The target is a bacterial carbon monoxide dehydrogenase.

Target sequence: MAHEVTLSRRVPAPPAVVWEVVTDLEQAPRRLSQVTDLQVMTDGPYAVGTRWRETRRMMGASDTQELVVVENDPLRRTVTEAVDASTTYRTELLLESLDESAGTLLTVTFSATVDDPTRLHRLALRVVGPLGLKLTERSLRTELDDIAAAAEQLQR

Starting nanobody, numbered sequentially: QVQLQESGGGLEQPGGSLRLSCATSGVTSSILILGWYRQAPGKQRELVATFLFGDTTNYADFVEGRFTISRDNAKNTVYLQMNGLRPEDTAVYYCHAIAFGAYPVALREYWGQGTQVTVSS

Computed backbone of the complex, before any changes:
Amino acid sequence: MAHEVTLSRRVPAPPAVVWEVVTDLEQAPRRLSQVTDLQVMTDGPYAVGTRWRETRRMMGASDTQELVVVENDPLRRTVTEAVDASTTYRTELLLESLDESAGTLLTVTFSATVDDPTRLHRLALRVVGPLGLKLTERSLRTELDDIAAAAEQLQR
Amino acid sequence: QVQLQESGGGLEQPGGSLRLSCATSGVTSSILILGWYRQAPGKQRELVATFLFGDTTNYADFVEGRFTISRDNAKNTVYLQMNGLRPEDTAVYYCHAIAFGAYPVALREYWGQGTQVTVSS
């Protein structure tokens, strides 16, 4: 079973500044309100194969995942994945220049694919799916807002 | 995250009784579904009994009123009282939970390590 959410936000900062916020993993706990801890596990700059362990807090719950960069086109697009038991999470961030405002249109596409769910897992997804979707959209909106705020701050 | 630990399995005679326990820990408030599956040798894992979304219970047809699921919320523990045991109840019994994760659009499914129940033939 697969679920996908796509959201966009205008950020009043050029793509290079937004890219710096998105790829500076060490600063994420200070910039992204939902990230409480982050440990980079690889050496070198942000690139395909960069891996980190990230802890997020949402609605009083805490969850730790290991993420890896699987696609990366600097200043334009980055894709990360996490695999947790039977679920694969994929997050795409796309940066597009906005000529009129010298800003960036930042688009997140988030998907979760559950591999071989039990009948009860499928039932739970059907019952709470609309709420789960709404809560995920709210969380992703918060993350986009945090990125935008950090990008504005970097411009001084 | 949620951790599940089963106990209470063992060897019993037909008609006998056992009480299985599953201690839950971690972010237990995120749990939506909590209960028991079993897997007999050479068979697929099958649902035995579960709590759905709070206090609603569901039992597999083969239970036929012999098993009762219960919980103690103060101890974060779910129980399976197994009465009228039969040789075909011989299986590994697994605690099972479905809970919210960090991204609620996809739920997390958790399994305990299992506890063996053997009913002599």

All structures and outcomes described here are computed predictions, and no binding was measured.

## Variant 1: V105F

If V105F is introduced into CDR3, binding is predicted to weaken relative to the parent (the best design so far, initially the starting nanobody). Val105 nestles among target His3, Phe110, Leu133 and Thr136, with backbone hydrogen bonds to Gly132 and Thr136. Phenylalanine reaches target Val5 but loses the Gly132 bond, suggesting that the ring displaces the backbone.

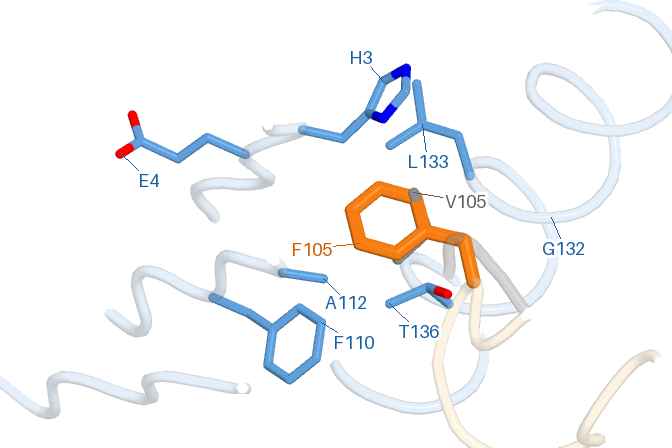
V105F near target His3, Phe110, Gly132 and Thr136, with the old side chain gray, the new one orange and target residues blue. Here and below, any dashes link polar atoms that lie close in one sampled model; a bond that most other predictions lack is treated as absent in the text.

## Variant 2: Y103W

For Y103W, in CDR3, predicted binding holds, and the parent is kept. Tyr103 lies against target Arg56 and Phe110 and hydrogen-bonds to the arginine. Tryptophan gives up that bond but adds contacts with target Met58, Tyr89, Thr136 and Leu140, which may offset the loss.

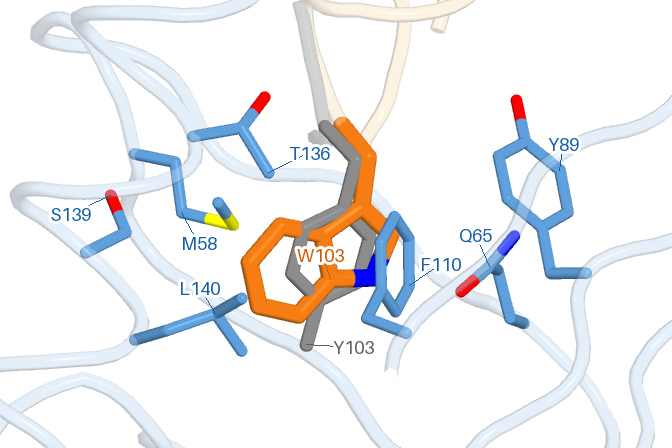
Y103W among target Met58, Tyr89, Phe110 and Leu140.

## Variant 3: P104E

Swapping in P104E is expected to leave the nanobody a weaker binder. Pro104 of CDR3 rests on target Gly132 and Leu135, whereas glutamate keeps only Leu135. A flexible, charged side chain probably suits this nonpolar helical surface less well than the compact proline ring.

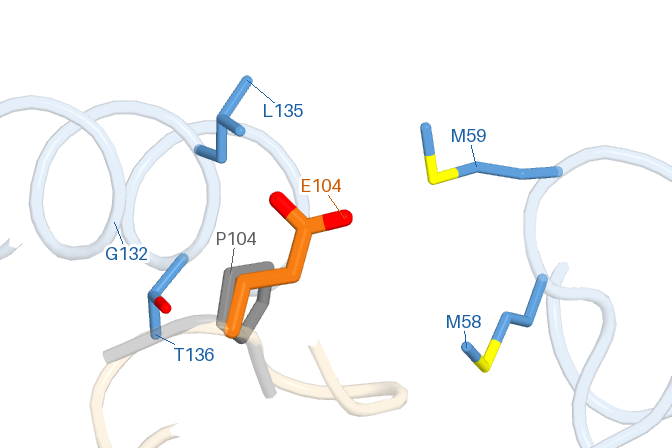
P104E beside target Gly132, Leu135 and Thr136.

## Variant 4: A106S

Against the target, the A106S variant is predicted to perform worse than the parent. Ala106 of CDR3 only grazes target Thr87, Tyr89, Ala112, Val114 and Leu125. Serine hydrogen-bonds to Tyr89, but binder Val105 loses contact with target Phe110. The new bond may not repay placing a hydroxyl in largely nonpolar surroundings.

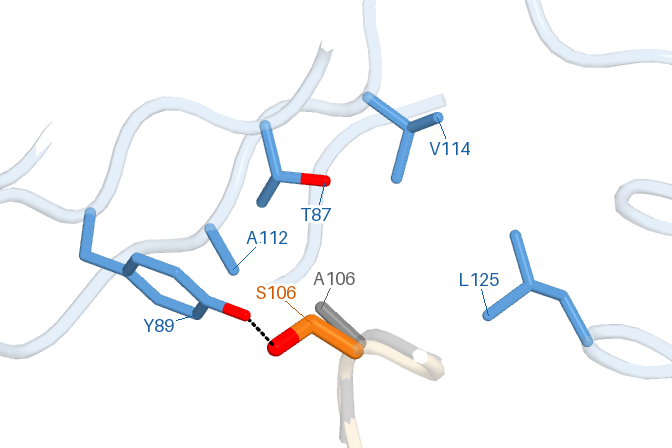
A106S near target Thr87, Tyr89 and Leu125.

## Variant 5: P104G

With P104G, predicted binding weakens sharply. No reliable pose emerges, so the new contacts are unknown. Glycine removes the ring that meets target Gly132 and Leu135 and frees a backbone that proline restrains, plausibly loosening CDR3.

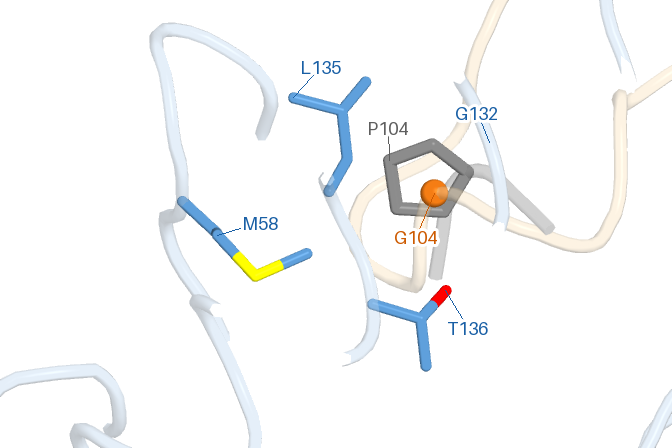
P104G near target Gly132 and Leu135.

## Variant 6: A102Y

The CDR3 edit A102Y leaves modelled binding about the same and is not carried forward. Ala102 touches target Asp63 and hydrogen-bonds to it through the backbone. Tyrosine trades this for bonds to target Glu54 and Arg56 and also contacts Gln65 and Tyr89. The site evidently has room for a ring, but the added contacts bring no net gain.

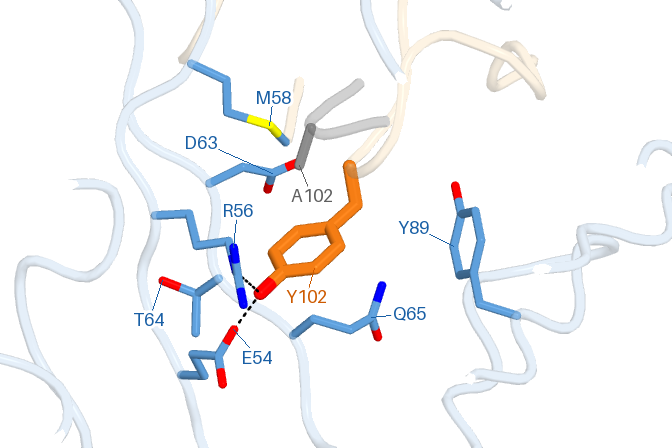
A102Y among target Glu54, Arg56, Asp63 and Gln65.

## Variant 7: Y103G

Swapping in Y103G is predicted to give a far weaker binder, whose position on the target is uncertain. Glycine has nothing to replace the tyrosine's contacts with target Arg56 and Phe110. Since tryptophan is tolerated in this parent, the loss of a large ring is a likely cause.

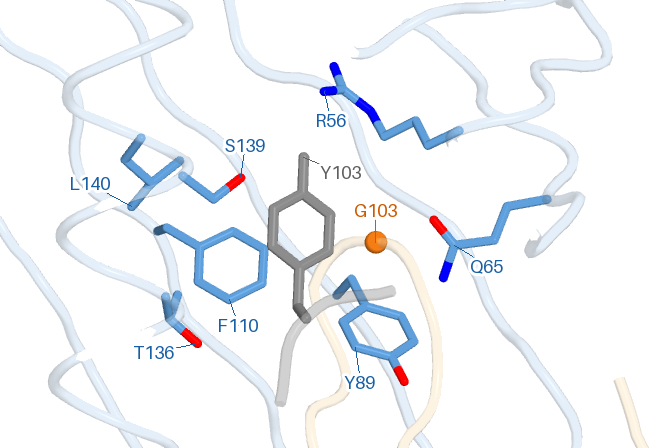
Y103G overlaid on the parent's pose, near target Arg56, Tyr89 and Phe110.

## Variant 8: T50D

The T50D variant is predicted to perform far worse than the parent, and no dependable complex is obtained. Thr50 of CDR2 contacts target Leu120, as do binder Ile33, Tyr37, Leu47 and His96. Aspartate would bring a charge against this leucine, probably at a high cost in lost hydration.

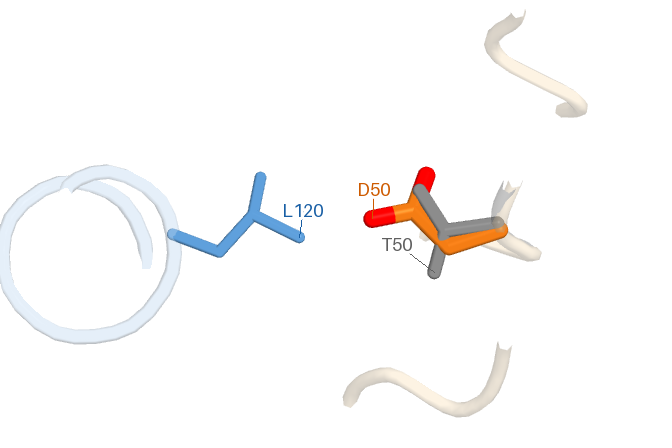
T50D overlaid on the parent's pose, beside target Leu120.

## Variant 9: Y103I

If Y103I is introduced, binding is expected to weaken. Isoleucine touches target Tyr89 and Phe110 but loses the tyrosine's contact and hydrogen bond with Arg56, while binder Val105 disengages from Phe110. Hydrophobicity alone seems insufficient, perhaps because a short, branched side chain cannot span the site as a ring does.

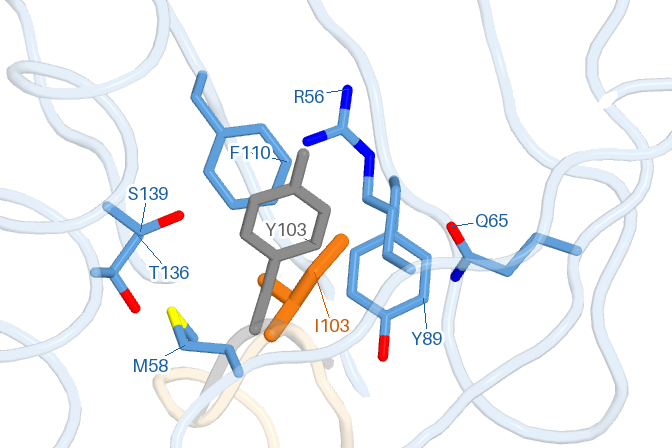
Y103I near target Arg56, Tyr89 and Phe110.

## Variant 10: P104K

For P104K, predicted binding worsens. Lysine leaves the proline's site on target Gly132 and Leu135 for Phe110 and Leu140, hydrogen-bonding to Thr91 but approaching the like-charged Arg56. Binder Val105 loses target His3, Phe110 and Leu133. With glutamate and glycine also unfavorable, proline may be needed to shape the loop and seat its neighbor.

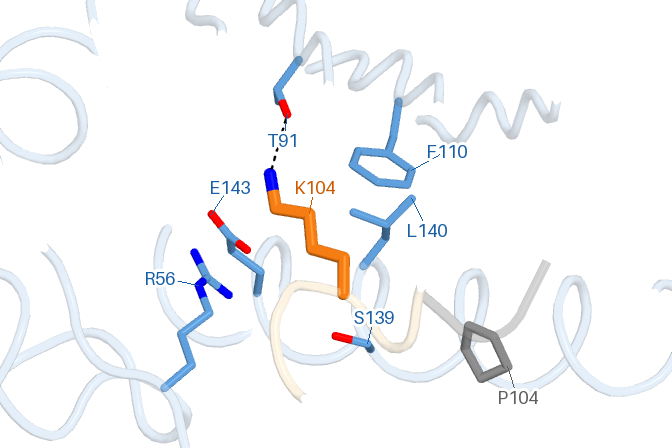
P104K near target Arg56, Thr91, Phe110 and Leu140, with the parent overlaid on the variant's pose.

## Variant 11: L32G

Swapping in L32G leaves a much weaker predicted binder that cannot be placed with confidence. Leu32 of CDR1 lies against target Val128. Glycine removes that hydrophobic contact and may also deprive the binder's loops of support.

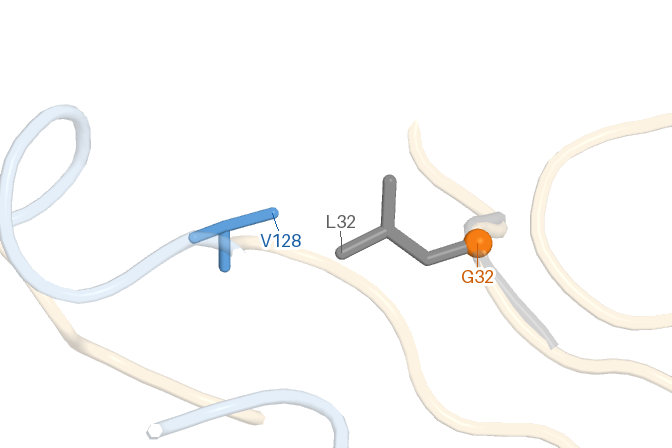
L32G overlaid on the parent's pose, beside target Val128.

## Variant 12: I33A

The I33A variant is predicted to perform on par with the parent, which is retained. Ile33 of CDR1 presses against target Leu120, which alanine scarcely reaches. Binder Tyr37, Leu47 and His96 also lose this leucine while Leu52 gains it, so the surface seems able to rearrange at little cost.

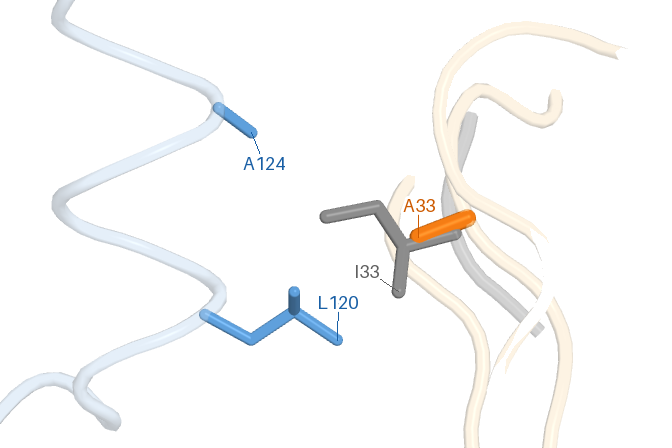
I33A near target Leu120 and Ala124.

## Variant 13: L32F

If L32F is introduced, binding is predicted to improve, and this variant becomes the parent. Like leucine, phenylalanine contacts target Val128. Binder Phe53, Phe100 and Ala102 gain contacts with target Leu123, Leu135 and Gln65, respectively, although binder Arg108 loses its salt bridge to Asp63. Taken with the glycine result, this suggests that hydrophobic bulk here helps seat the loops against the target helix.

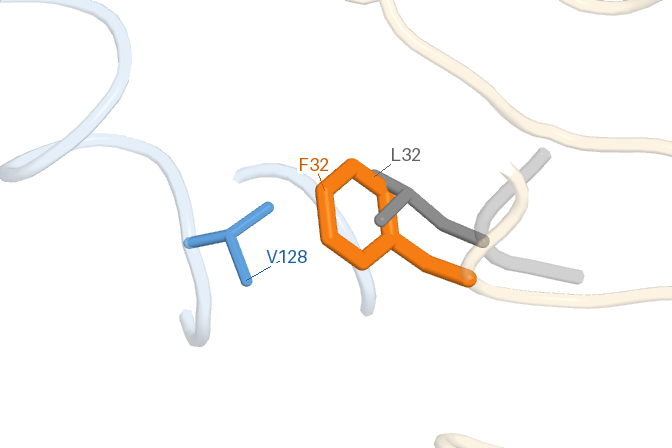
L32F beside target Val128.

## Variant 14: R108P

With R108P added to CDR3, predicted binding improves, making L32F/R108P the parent. Arg108 contacts target Asp84 and Ala85 and forms a salt bridge with the aspartate, whereas proline only brushes Asp84, Thr87 and Tyr89. Binder Gln1 now touches Asp84 and hydrogen-bonds through its backbone to Asp63, while binder Phe53 loses target Leu123 and Ala124. The contacts do not clearly explain the gain, though proline may stiffen CDR3 in a favorable shape.

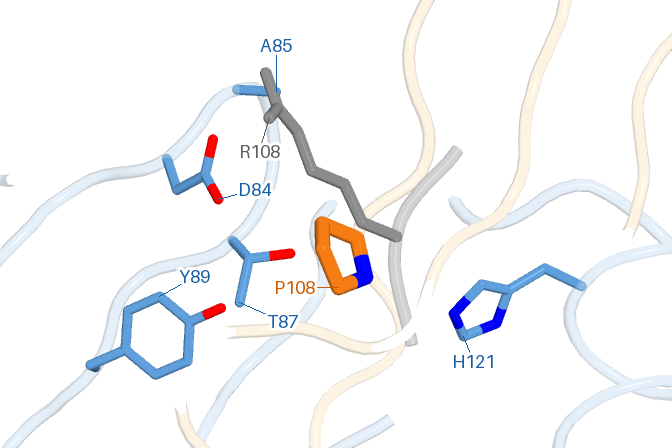
R108P near target Asp84, Ala85, Thr87 and Tyr89.

## Variant 15: E109Y

Swapping in E109Y is expected to make a weaker binder than the parent. Glu109 of CDR3 touches target His121 and hydrogen-bonds to both the side chain and backbone of Thr118. Tyrosine instead bonds to Ser86 and the backbone of Asp115 and Asp116, while binder Phe53, Tyr103 and Pro104 each lose a helix contact. The carboxylate's hold on Thr118 appears to be worth more than these replacements.

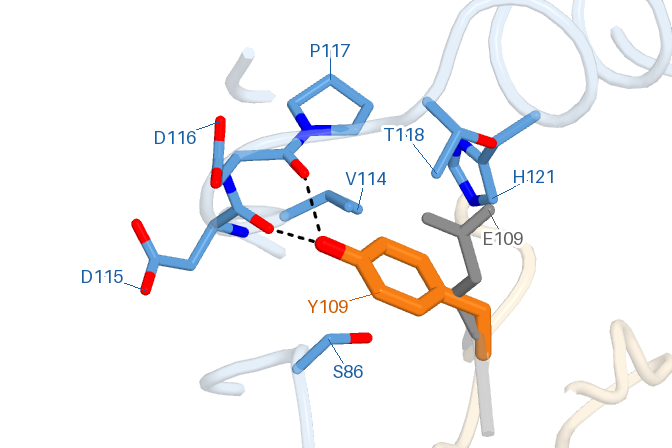
E109Y among target Ser86, Asp115, Asp116, Thr118 and His121.

## Variant 16: Y103W

In the L32F/R108P background, the Y103W variant is predicted to perform far worse than the parent. Tyr103 now lies against target Phe110, Thr136, Ser139 and Leu140. Tryptophan exchanges Ser139 for Arg56 and Tyr89, and binder Val27, Ser29 and Phe53 lose their interactions with target Met58, Met59 and Val127, respectively. The same edit is neutral in the starting design, so the present pose may have less freedom to accommodate a larger ring.

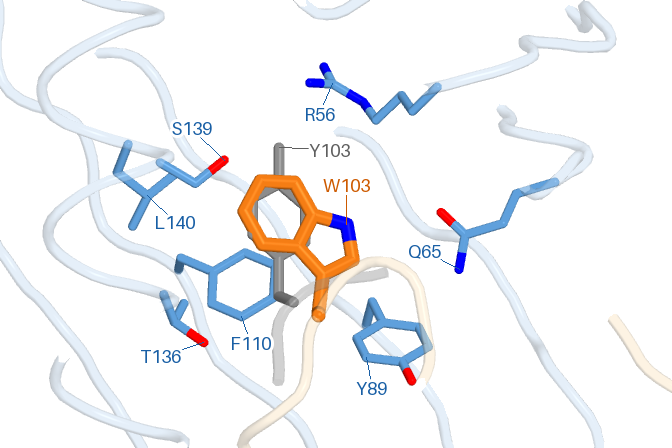
Y103W near target Arg56, Tyr89, Phe110 and Ser139.

## Variant 17: V105F

If V105F is introduced into L32F/R108P, predicted binding weakens. Phenylalanine keeps the valine's neighbors and adds target Glu4, Val5, Ser111 and Ala112, but again loses the backbone bond to Gly132. Binder Ser29 also loses its bond to target Met59. In both backgrounds, preserving the backbone fit seems to matter more than enlarging the contact.

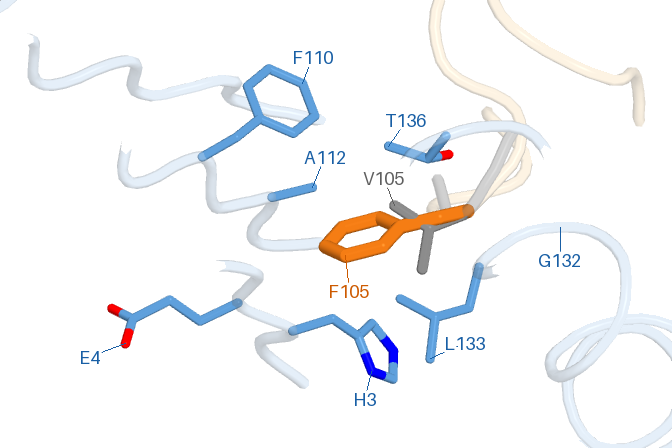
V105F among target His3, Phe110, Ala112 and Gly132.

## What the predictions favor

The best design overall is L32F/R108P, which has a confidently modelled interface and is predicted to bind far better than the starting nanobody.

Final sequence: QVQLQESGGGLEQPGGSLRLSCATSGVTSSIFILGWYRQAPGKQRELVATFLFGDTTNYADFVEGRFTISRDNAKNTVYLQMNGLRPEDTAVYYCHAIAFGAYPVALPEYWGQGTQVTVSS

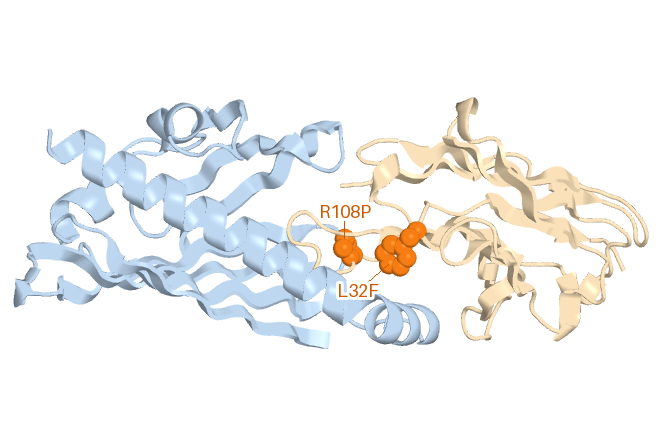
The final complex, with the target pale blue, the binder pale orange and the side chains that differ from the start as orange spheres.

The predictions favor hydrophobic coverage of the target's helical surface from Leu120 to Leu140, led by CDR3. Binder position 103 prefers tyrosine, 104 proline, 105 a compact valine that preserves the backbone bond to target Gly132, and 106 alanine over serine. Binder Leu107, never varied, contacts target His121, Ala124, Leu125 and Val128. Position 32 benefits from an aromatic ring against target Val128, position 108 does better with proline than with a salt-bridging arginine, and Glu109 supplies hydrogen bonds to target Thr118. Positions 33 and 102 tolerate the size changes tried in the starting design.

The edits to avoid are glycine at binder positions 32, 103 and 104, charge at 104, aspartate at 50, isoleucine at 103, and larger rings at 103, 105 and 109 in the final design. Extra contacts that disturb the existing fit tend to lower predicted binding, and an edit tolerated in one parent can be costly in another.